User: The target is a PRD domain-containing protein from Lactobacillaceae.

Target sequence: MKITKLIAGIVDIVQYQYGLTLDVESFNYTRFIGHLRAFMVQRLSNAHPYGAELDGELLALMEQKYPQAAVTVTRIDNFLQTKMGWTLNPDDRVYLILHVWRVTHRQEQ

Starting minibinder: NPYLDRQVSYLREDIDLLLFIADFFRKPAPPEKKLKQLQFLFDLADYIAAEAEQYRDSGNPAFREIIAFLKAFMRRAERPIARAERAIAAQ

The predicted pose of the binder on its target:
């Protein structure tokens, strides 16, 4: 179990869910990977999720605004639960929804 | 420079989202919830500002304007954050 393999699995999920290939040379891809790595390091340093949900209304808002990213994050949650026993809290889900949406809609041409 | 114009457009989209969420959070909430809402807005603004900082000296003046706007947004959040913290401590 390595952070690099988890990140690769997440990237595969995003690419499959959107039917696209992320441009690994792009600024937005590099930024996305950096955020995933920071997220993974934080979770590995703290073996259980941070406390109670920040605001279920914000998660609902983000899911309504970015439904494809929300579905993708649900698949990411299932993957992480299978590989690590992790369950994303609502704050984690909001964070990932935002970054999945950014990387898929800001591919540089 | 079309590349830089595109980055400005992306950052303005991020600001639109920040303001949309800020508007959503205008309704009253208990101090604990209000503090979390304000901290999220502060962190999101800081994140967007950090991305804009990469272009500060690019020659396109919009990046410095965006950074200034976001820093001002963050400063305006400081007093409400402190107020929420004091209200929580008084419980």
């Amino acid at each position: 179990m390595k952070i690099t393999k988890l990140i690769a699995g997440i990237v595969d999920i995003v690419q499959y869910q959107y039917g696209l290939t992320l441009d690994v040379e792009s600024f937005n891809y590099t930024r996305f990977i950096g955020h995933l790595r920071a997220f993974m390091v934080q979770r590995l340093s703290n073996a259980h999720p941070y406390g109670a949900e920040l605001d279920g209304e914000l998660l609902a808002l983000m899911e309504q605004k970015y439904p494809q990213a929300a579905v993708t994050v649900t698949r990411i949650d299932n993957f992480l639960q299978t590989k690590m026993g992790w369950t994303l809290n609502p704050d984690d889900r909001v964070y990932l929804i935002l970054h999945v949406w950014r990387v898929t809609h800001r591919q540089e041409q | 420079n079309p590349y830089l114009d595109r980055q400005v457009s992306y950052l303005r989209e991020d600001i639109d989202l920040l303001l949309f969420i800020a508007d959503f959070f205008r309704k009253p909430a208990p101090p604990e919830k209000k503090l979390k809402q304000l901290q999220f807005l502060f962190d999101l603004a800081d994140y967007i500002a950090a991305e804009a900082e990469q272009y500060r000296d690019s020659g396109n003046p919009a990046f410095r304007e965006i950074i200034a706007f976001l820093k001002a947004f963050m400063r305006r959040a400081e007093r409400p954050i402190a107020r929420a913290e004091r209200a929580i401590a008084a419980q």

The structures and binding effects here are model predictions, so experiments might show something different.

Will K36Y let the binder engage the target more strongly?

Reply: No, it is predicted to bind less strongly. K36, in the binder's second helix, only grazes target A52 and L54. The tyrosine design cannot be placed reliably on the target, so its contacts offer no explanation. The starting design remains the parent.

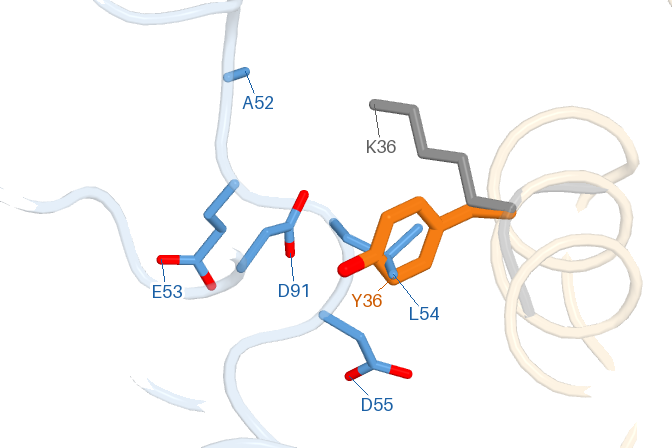
K36Y is overlaid on the parent's pose near target A52, L54 and D91, with the old side chain gray, the new one orange and target residues blue. These views use one predicted model apiece and draw its polar contacts as dashes; only those that persist from model to model count as bonds in the text.

User: What happens to affinity when E13D is introduced?

Reply: Predicted affinity holds steady. E13, in the binder's first helix, forms a salt bridge with target R106. Aspartate keeps the charge but is one carbon shorter and finds no lasting partner, which suggests that this bridge adds little. The parent keeps E13.

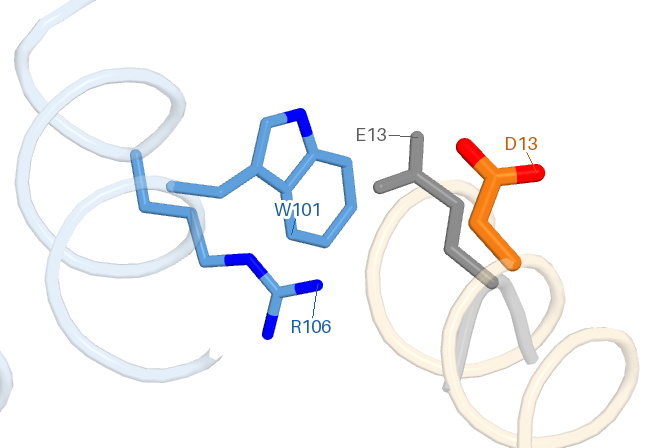
E13D is shown beside target W101 and R106.

User: Does K71R reduce binding to the target?

Reply: No, modelled binding holds. Position 71 lies in the binder's third helix, where neither lysine nor arginine keeps contact with the target. Binder F40 picks up packing against target Y95 without apparent benefit, and the parent is unchanged.

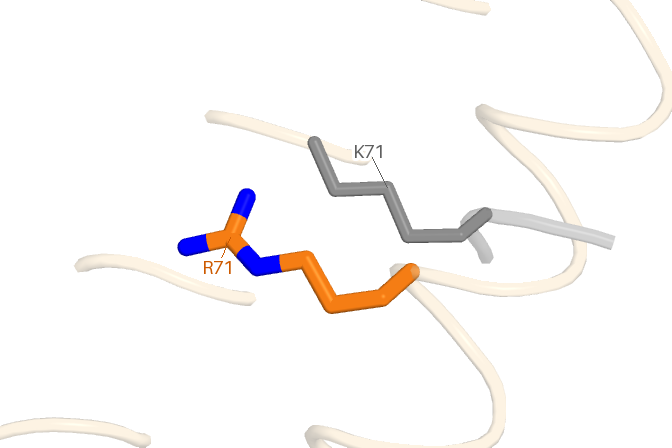
K71R is shown with no target residue near enough to draw.

User: Does the K33Q design represent an improvement in binding?

Reply: Yes, a large predicted improvement. K33, in the binder's second helix, pairs with D55 in a target loop. Glutamine gives up that salt bridge, instead resting against target L54 and hydrogen bonding to its backbone. Binder K36 and Q37 also gain hydrogen bonds to the backbone of target A52 and L54, respectively, while binder L17 meets target L98.

The shorter, neutral amide may let the helix settle against the loop, where several side chains can reach the backbone together. This design becomes the parent.

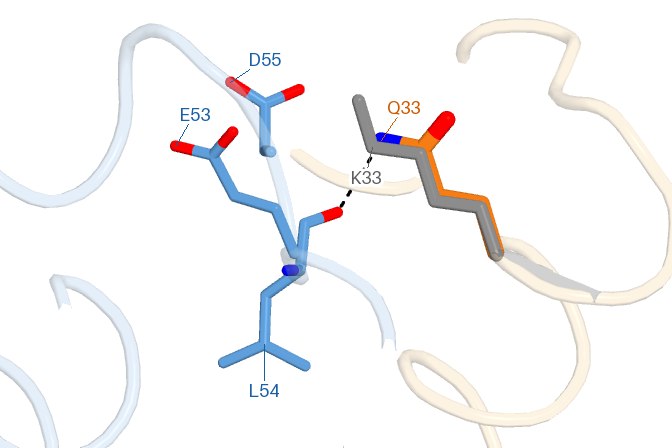
K33Q is shown by target E53, L54 and D55, with the old binder overlaid on the new pose.

User: Is K36Y favourable or unfavourable on this parent?

Reply: Strongly unfavourable, by prediction. Binder K36 now lies against target Y50, A52, L54 and D91, bonding to the A52 backbone and forming a salt bridge with D91. Tyrosine retains much of the packing and a hydrogen bond to D91, but loses the charge pair and the backbone bond. Binder Q33 and Q37 also lose their bonds to target L54, so the bulky ring probably unsettles the whole loop contact. K36 stays.

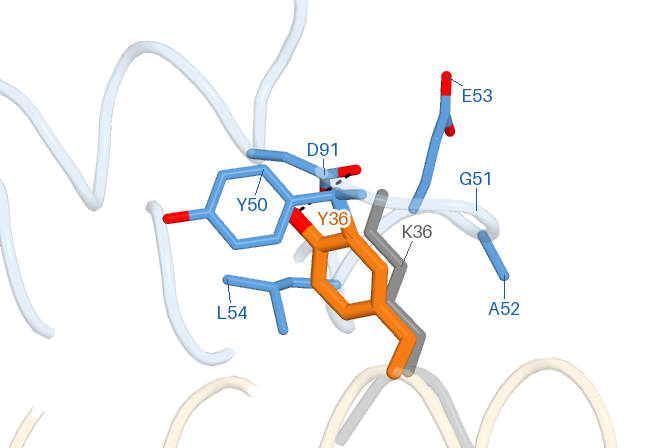
K36Y is shown among target Y50, A52, L54 and D91.

User: Will K36Q let the binder engage the target more strongly?

Reply: No, weaker binding is expected. Glutamine touches target A52 and hydrogen bonds to D91, but lacks lysine's salt bridge, backbone bond and wider packing. Since a slimmer neutral residue also falls short, lysine's charge and reach both plausibly matter. The parent is retained.

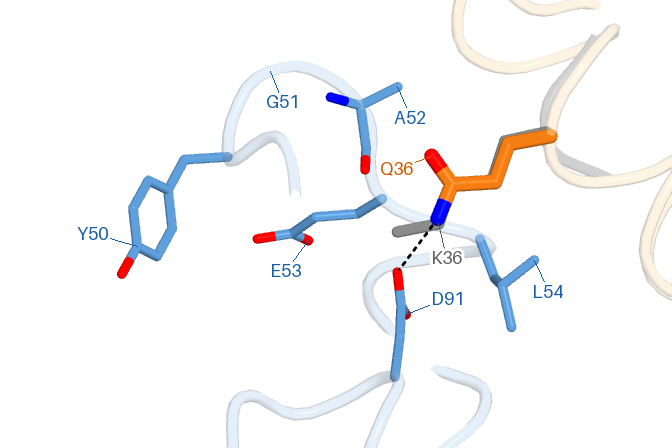
K36Q appears with target Y50, A52, L54 and D91.

User: What happens to affinity with Q7I?

Reply: Computed affinity falls. Q7, in the binder's first helix, only brushes target Q109, and isoleucine makes no persistent contact. So small a change at the interface does not explain the loss. The replacement is dropped.

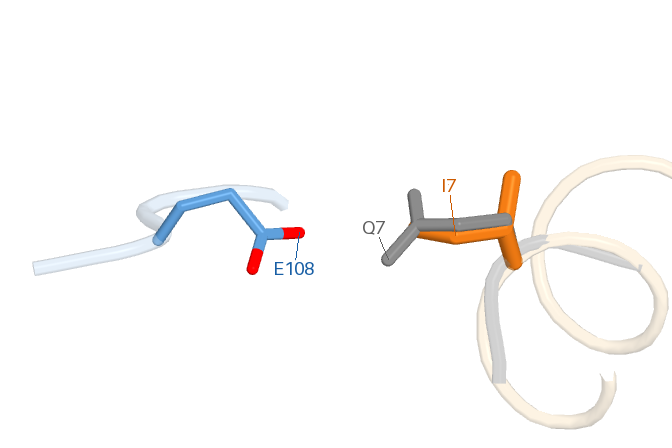
Q7I is shown near target E108, with the old binder overlaid on the new pose.

User: Does E13A reduce binding?

Reply: No, binding is predicted to hold. Alanine trades the salt bridge to target R106 for packing against target W101. Binder L17 also reaches W101 and binder F20 meets target K65, while binder K36 loses its bond to target A52 and its bridge to target D91. These gains and losses may cancel. As with aspartate, the bridge from position 13 looks dispensable, but the parent stays the same.

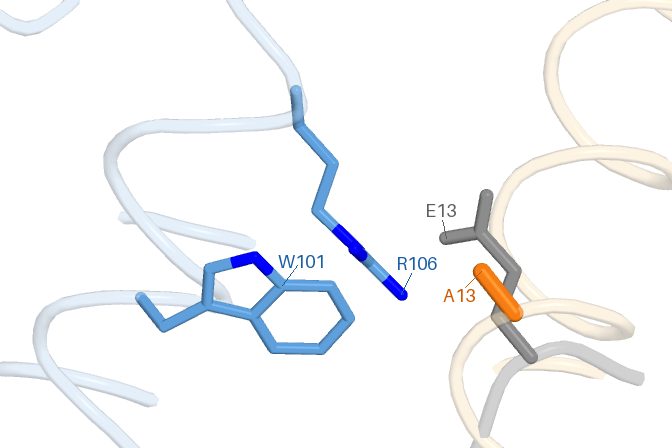
E13A is shown next to target W101 and R106.

User: Is the D43I design an improvement?

Reply: No, predicted binding is neither better nor worse. D43, in the binder's second helix, has no stable target partner. Isoleucine just skims target Y95, probably burying too little surface to matter, and binder K36 adds a contact with target E53. D43 is kept.

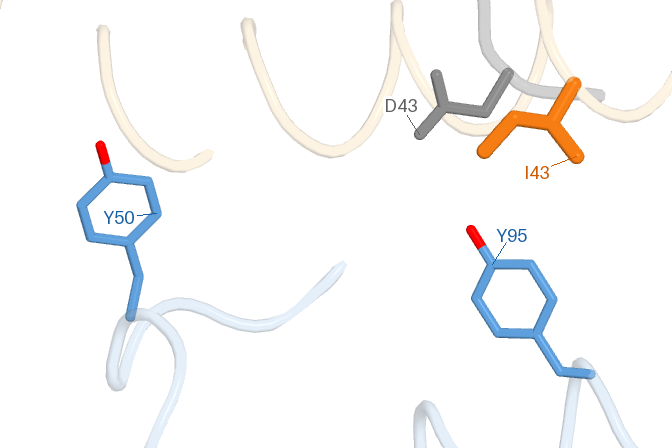
D43I is shown near target Y50 and Y95.

User: State whether E51G is favourable or unfavourable for binding.

Reply: Neither; it looks neutral in the predictions. E51, in the binder's second helix, rests against target F27 and forms a salt bridge with R102. Glycine has no side chain and makes only glancing contact with target F27 and R31. Binder L44 loses its packing with target L98, and binder Y47 its hydrogen bond to R102, while binder Y3 and K36 gain contacts with target E108 and E53. The contacts leave it unclear why these losses are tolerated. The parent keeps E51.

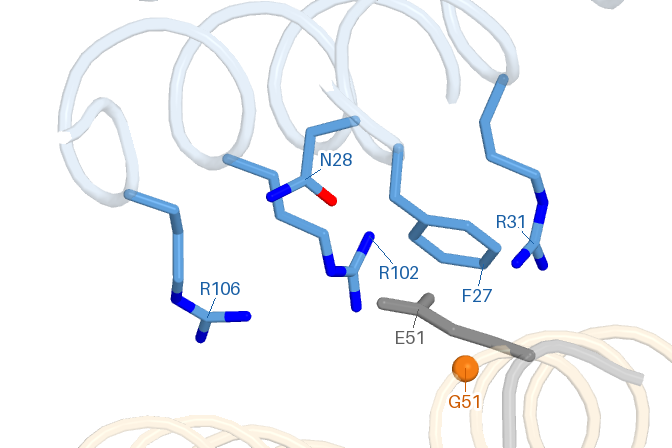
E51G is shown with target F27, R31, R102 and R106.

User: Will F24V let the binder engage the target more strongly?

Reply: Yes, more strongly, as modelled. F24, in the binder's first helix, spreads across target D55, E57, L58 and L61. Valine keeps only D55 and L61, but binder L17 now reaches target W101 and binder F20 meets target K65. A smaller hydrophobic group beside the target's acidic residues may allow the rest of the helix to sit better. V24 joins Q33 in the new parent.

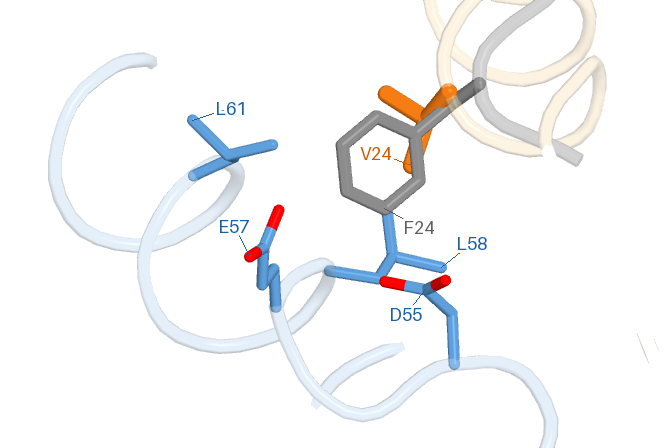
F24V is shown against target D55, E57, L58 and L61.

User: What happens to affinity when Y10W is introduced?

Reply: Affinity is expected to hold steady. Y10, in the binder's first helix, lies against target R106 and shares a backbone hydrogen bond with it. Tryptophan preserves both and extends to target E108. Elsewhere, binder K36 shifts from target A52 and L54 to a salt bridge with E53, and binder Q33 loses a bond to the E53 backbone. The larger ring brings no net advantage and is not carried forward.

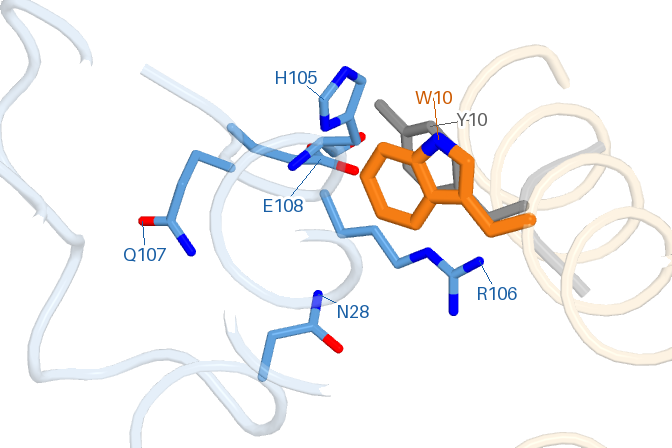
Y10W is shown beside target H105, R106 and E108.

User: Does K36E reduce binding to the target?

Reply: Yes, it greatly reduces predicted binding. Glutamate still hydrogen bonds to the backbone of target A52, but it puts a negative charge beside target D91, where lysine supplies a positive one. Repulsion in place of a salt bridge is the likely cause. Packing is also lost between binder D14 and target R102, and between binder L17 and target W101. The parent keeps lysine, which outranks tyrosine, glutamine and glutamate here.

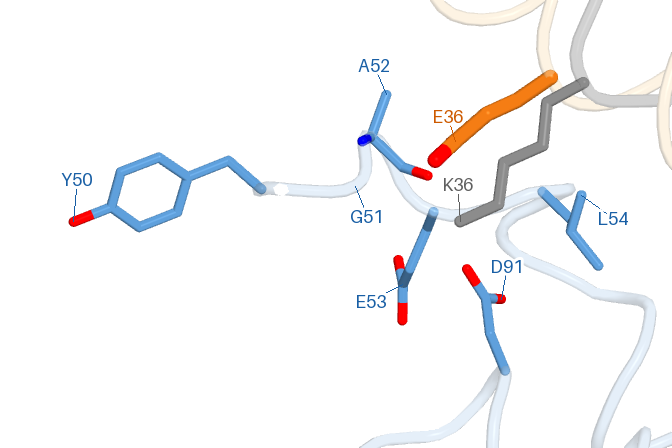
K36E is shown among target A52, E53, L54 and D91.

User: Does the L17Y design represent an improvement?

Reply: No, it is a predicted regression. L17, in the binder's first helix, nestles among target M62, K65, Y66, L98 and W101, a largely hydrophobic patch. Tyrosine keeps L98 and W101 and adds packing and a hydrogen bond with target R102, but leaves M62, K65 and Y66. Binder Q33 and K36 also rearrange along the target loop. The long, flat ring with its polar tip seems to fit this patch less well than branched leucine, so L17 stays.

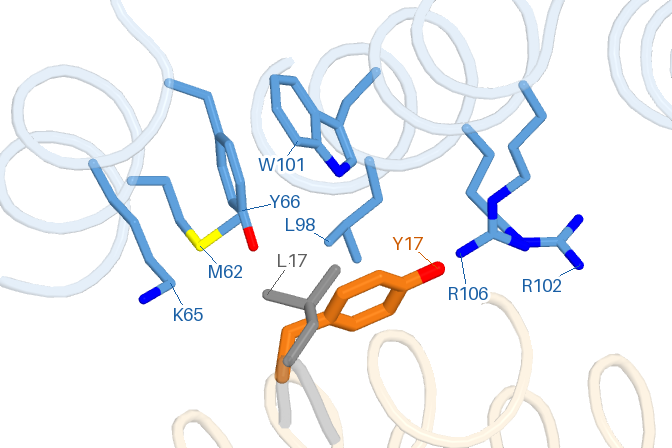
L17Y is shown with target M62, K65, Y66, L98, W101 and R102.

User: Is Y47H favourable or unfavourable for binding?

Reply: Neither; the computed effect is neutral. Y47, in the binder's second helix, lies against target R31, H99 and R102 and hydrogen bonds to R102. Histidine exchanges all of this for contact with target H35, while binder Q33 gains packing against target L54. Tyrosine's particular contacts therefore appear replaceable. The parent is unchanged.

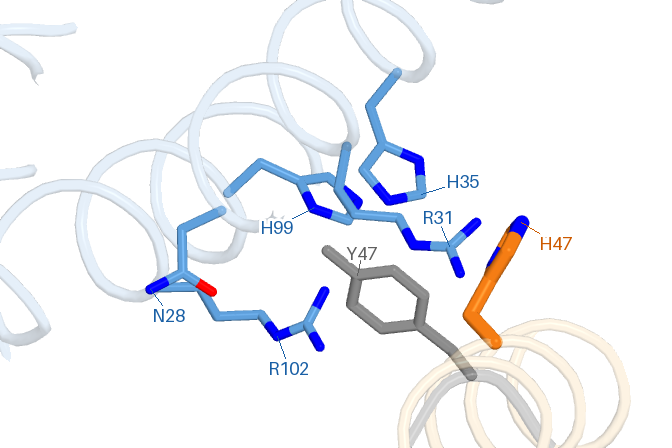
Y47H is shown among target R31, H35, H99 and R102.

User: Will Y47D let the binder engage the target more strongly?

Reply: Yes, stronger binding is predicted. In place of the ring's packing, aspartate forms salt bridges with target R31 and R102 and a hydrogen bond with target H35. Binder F40 gains contact with target L98, though binder Y10 loses its backbone hydrogen bond with target R106. A site lined with arginines and histidines plausibly suits a compact negative group better than either tyrosine or histidine. This design becomes the parent.

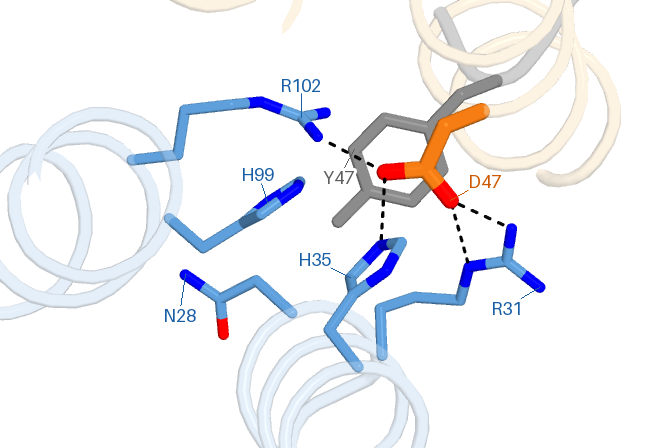
Y47D appears with target R31, H35, H99 and R102.

User: What happens to affinity with Y10L?

Reply: Modelled affinity holds steady. Leucine rests against target H105 and R106 just as tyrosine does. Together with the tryptophan result, this suggests that binder position 10 accepts various sizeable side chains, aromatic or not. Y10 is retained.

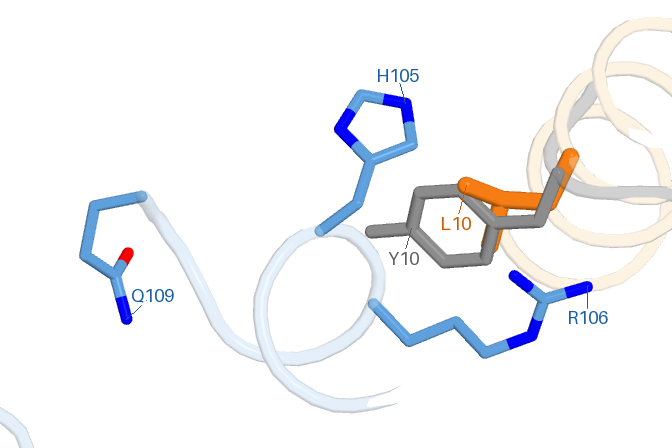
Y10L is shown beside target H105, R106 and Q109.

User: Which design ranks best overall, and what does this target want from a binder?

Reply: The best is K33Q+F24V+Y47D, predicted to bind far better than the start, with a confidently modelled interface.

Its sequence: NPYLDRQVSYLREDIDLLLFIADVFRKPAPPEQKLKQLQFLFDLADDIAAEAEQYRDSGNPAFREIIAFLKAFMRRAERPIARAERAIAAQ

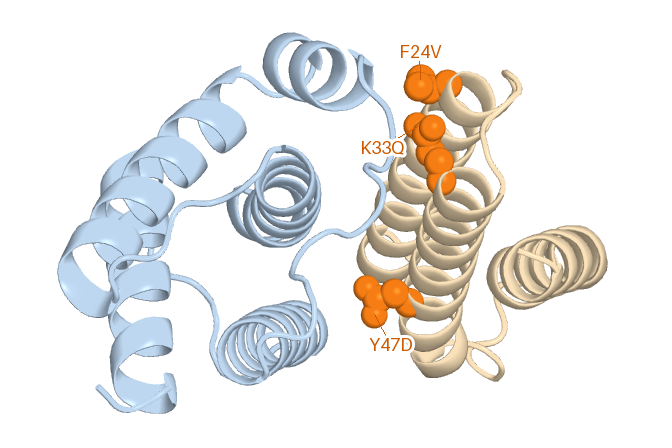
The whole complex shows the target in pale blue and the binder in pale orange, with binder V24, Q33 and D47 as orange spheres.

The predictions favor a binder that matches three parts of the target. Along the target's A52 to L54 loop, they favor side chains that hydrogen bond to backbone: glutamines at binder positions 33 and 37, and lysine at 36, which also pairs with target D91. Across the hydrophobic surface around target L58, L61, L98 and W101, they favor leucine at binder position 17 and valine over phenylalanine at 24. Binder F20, I21, F25, F40 and L44 add packing, though their roles, like that of Q37, are inferred from contacts alone. At the basic patch of target R31, R102 and R106, they favor aspartate at binder position 47, accompanied by salt bridges from binder D14 and the apparently dispensable E51.

Binder positions 10, 13, 43 and 71 tolerate the replacements tried. The predictions argue against a neutral or acidic residue at 36, tyrosine at 17, isoleucine at 7 and a return to lysine at 33.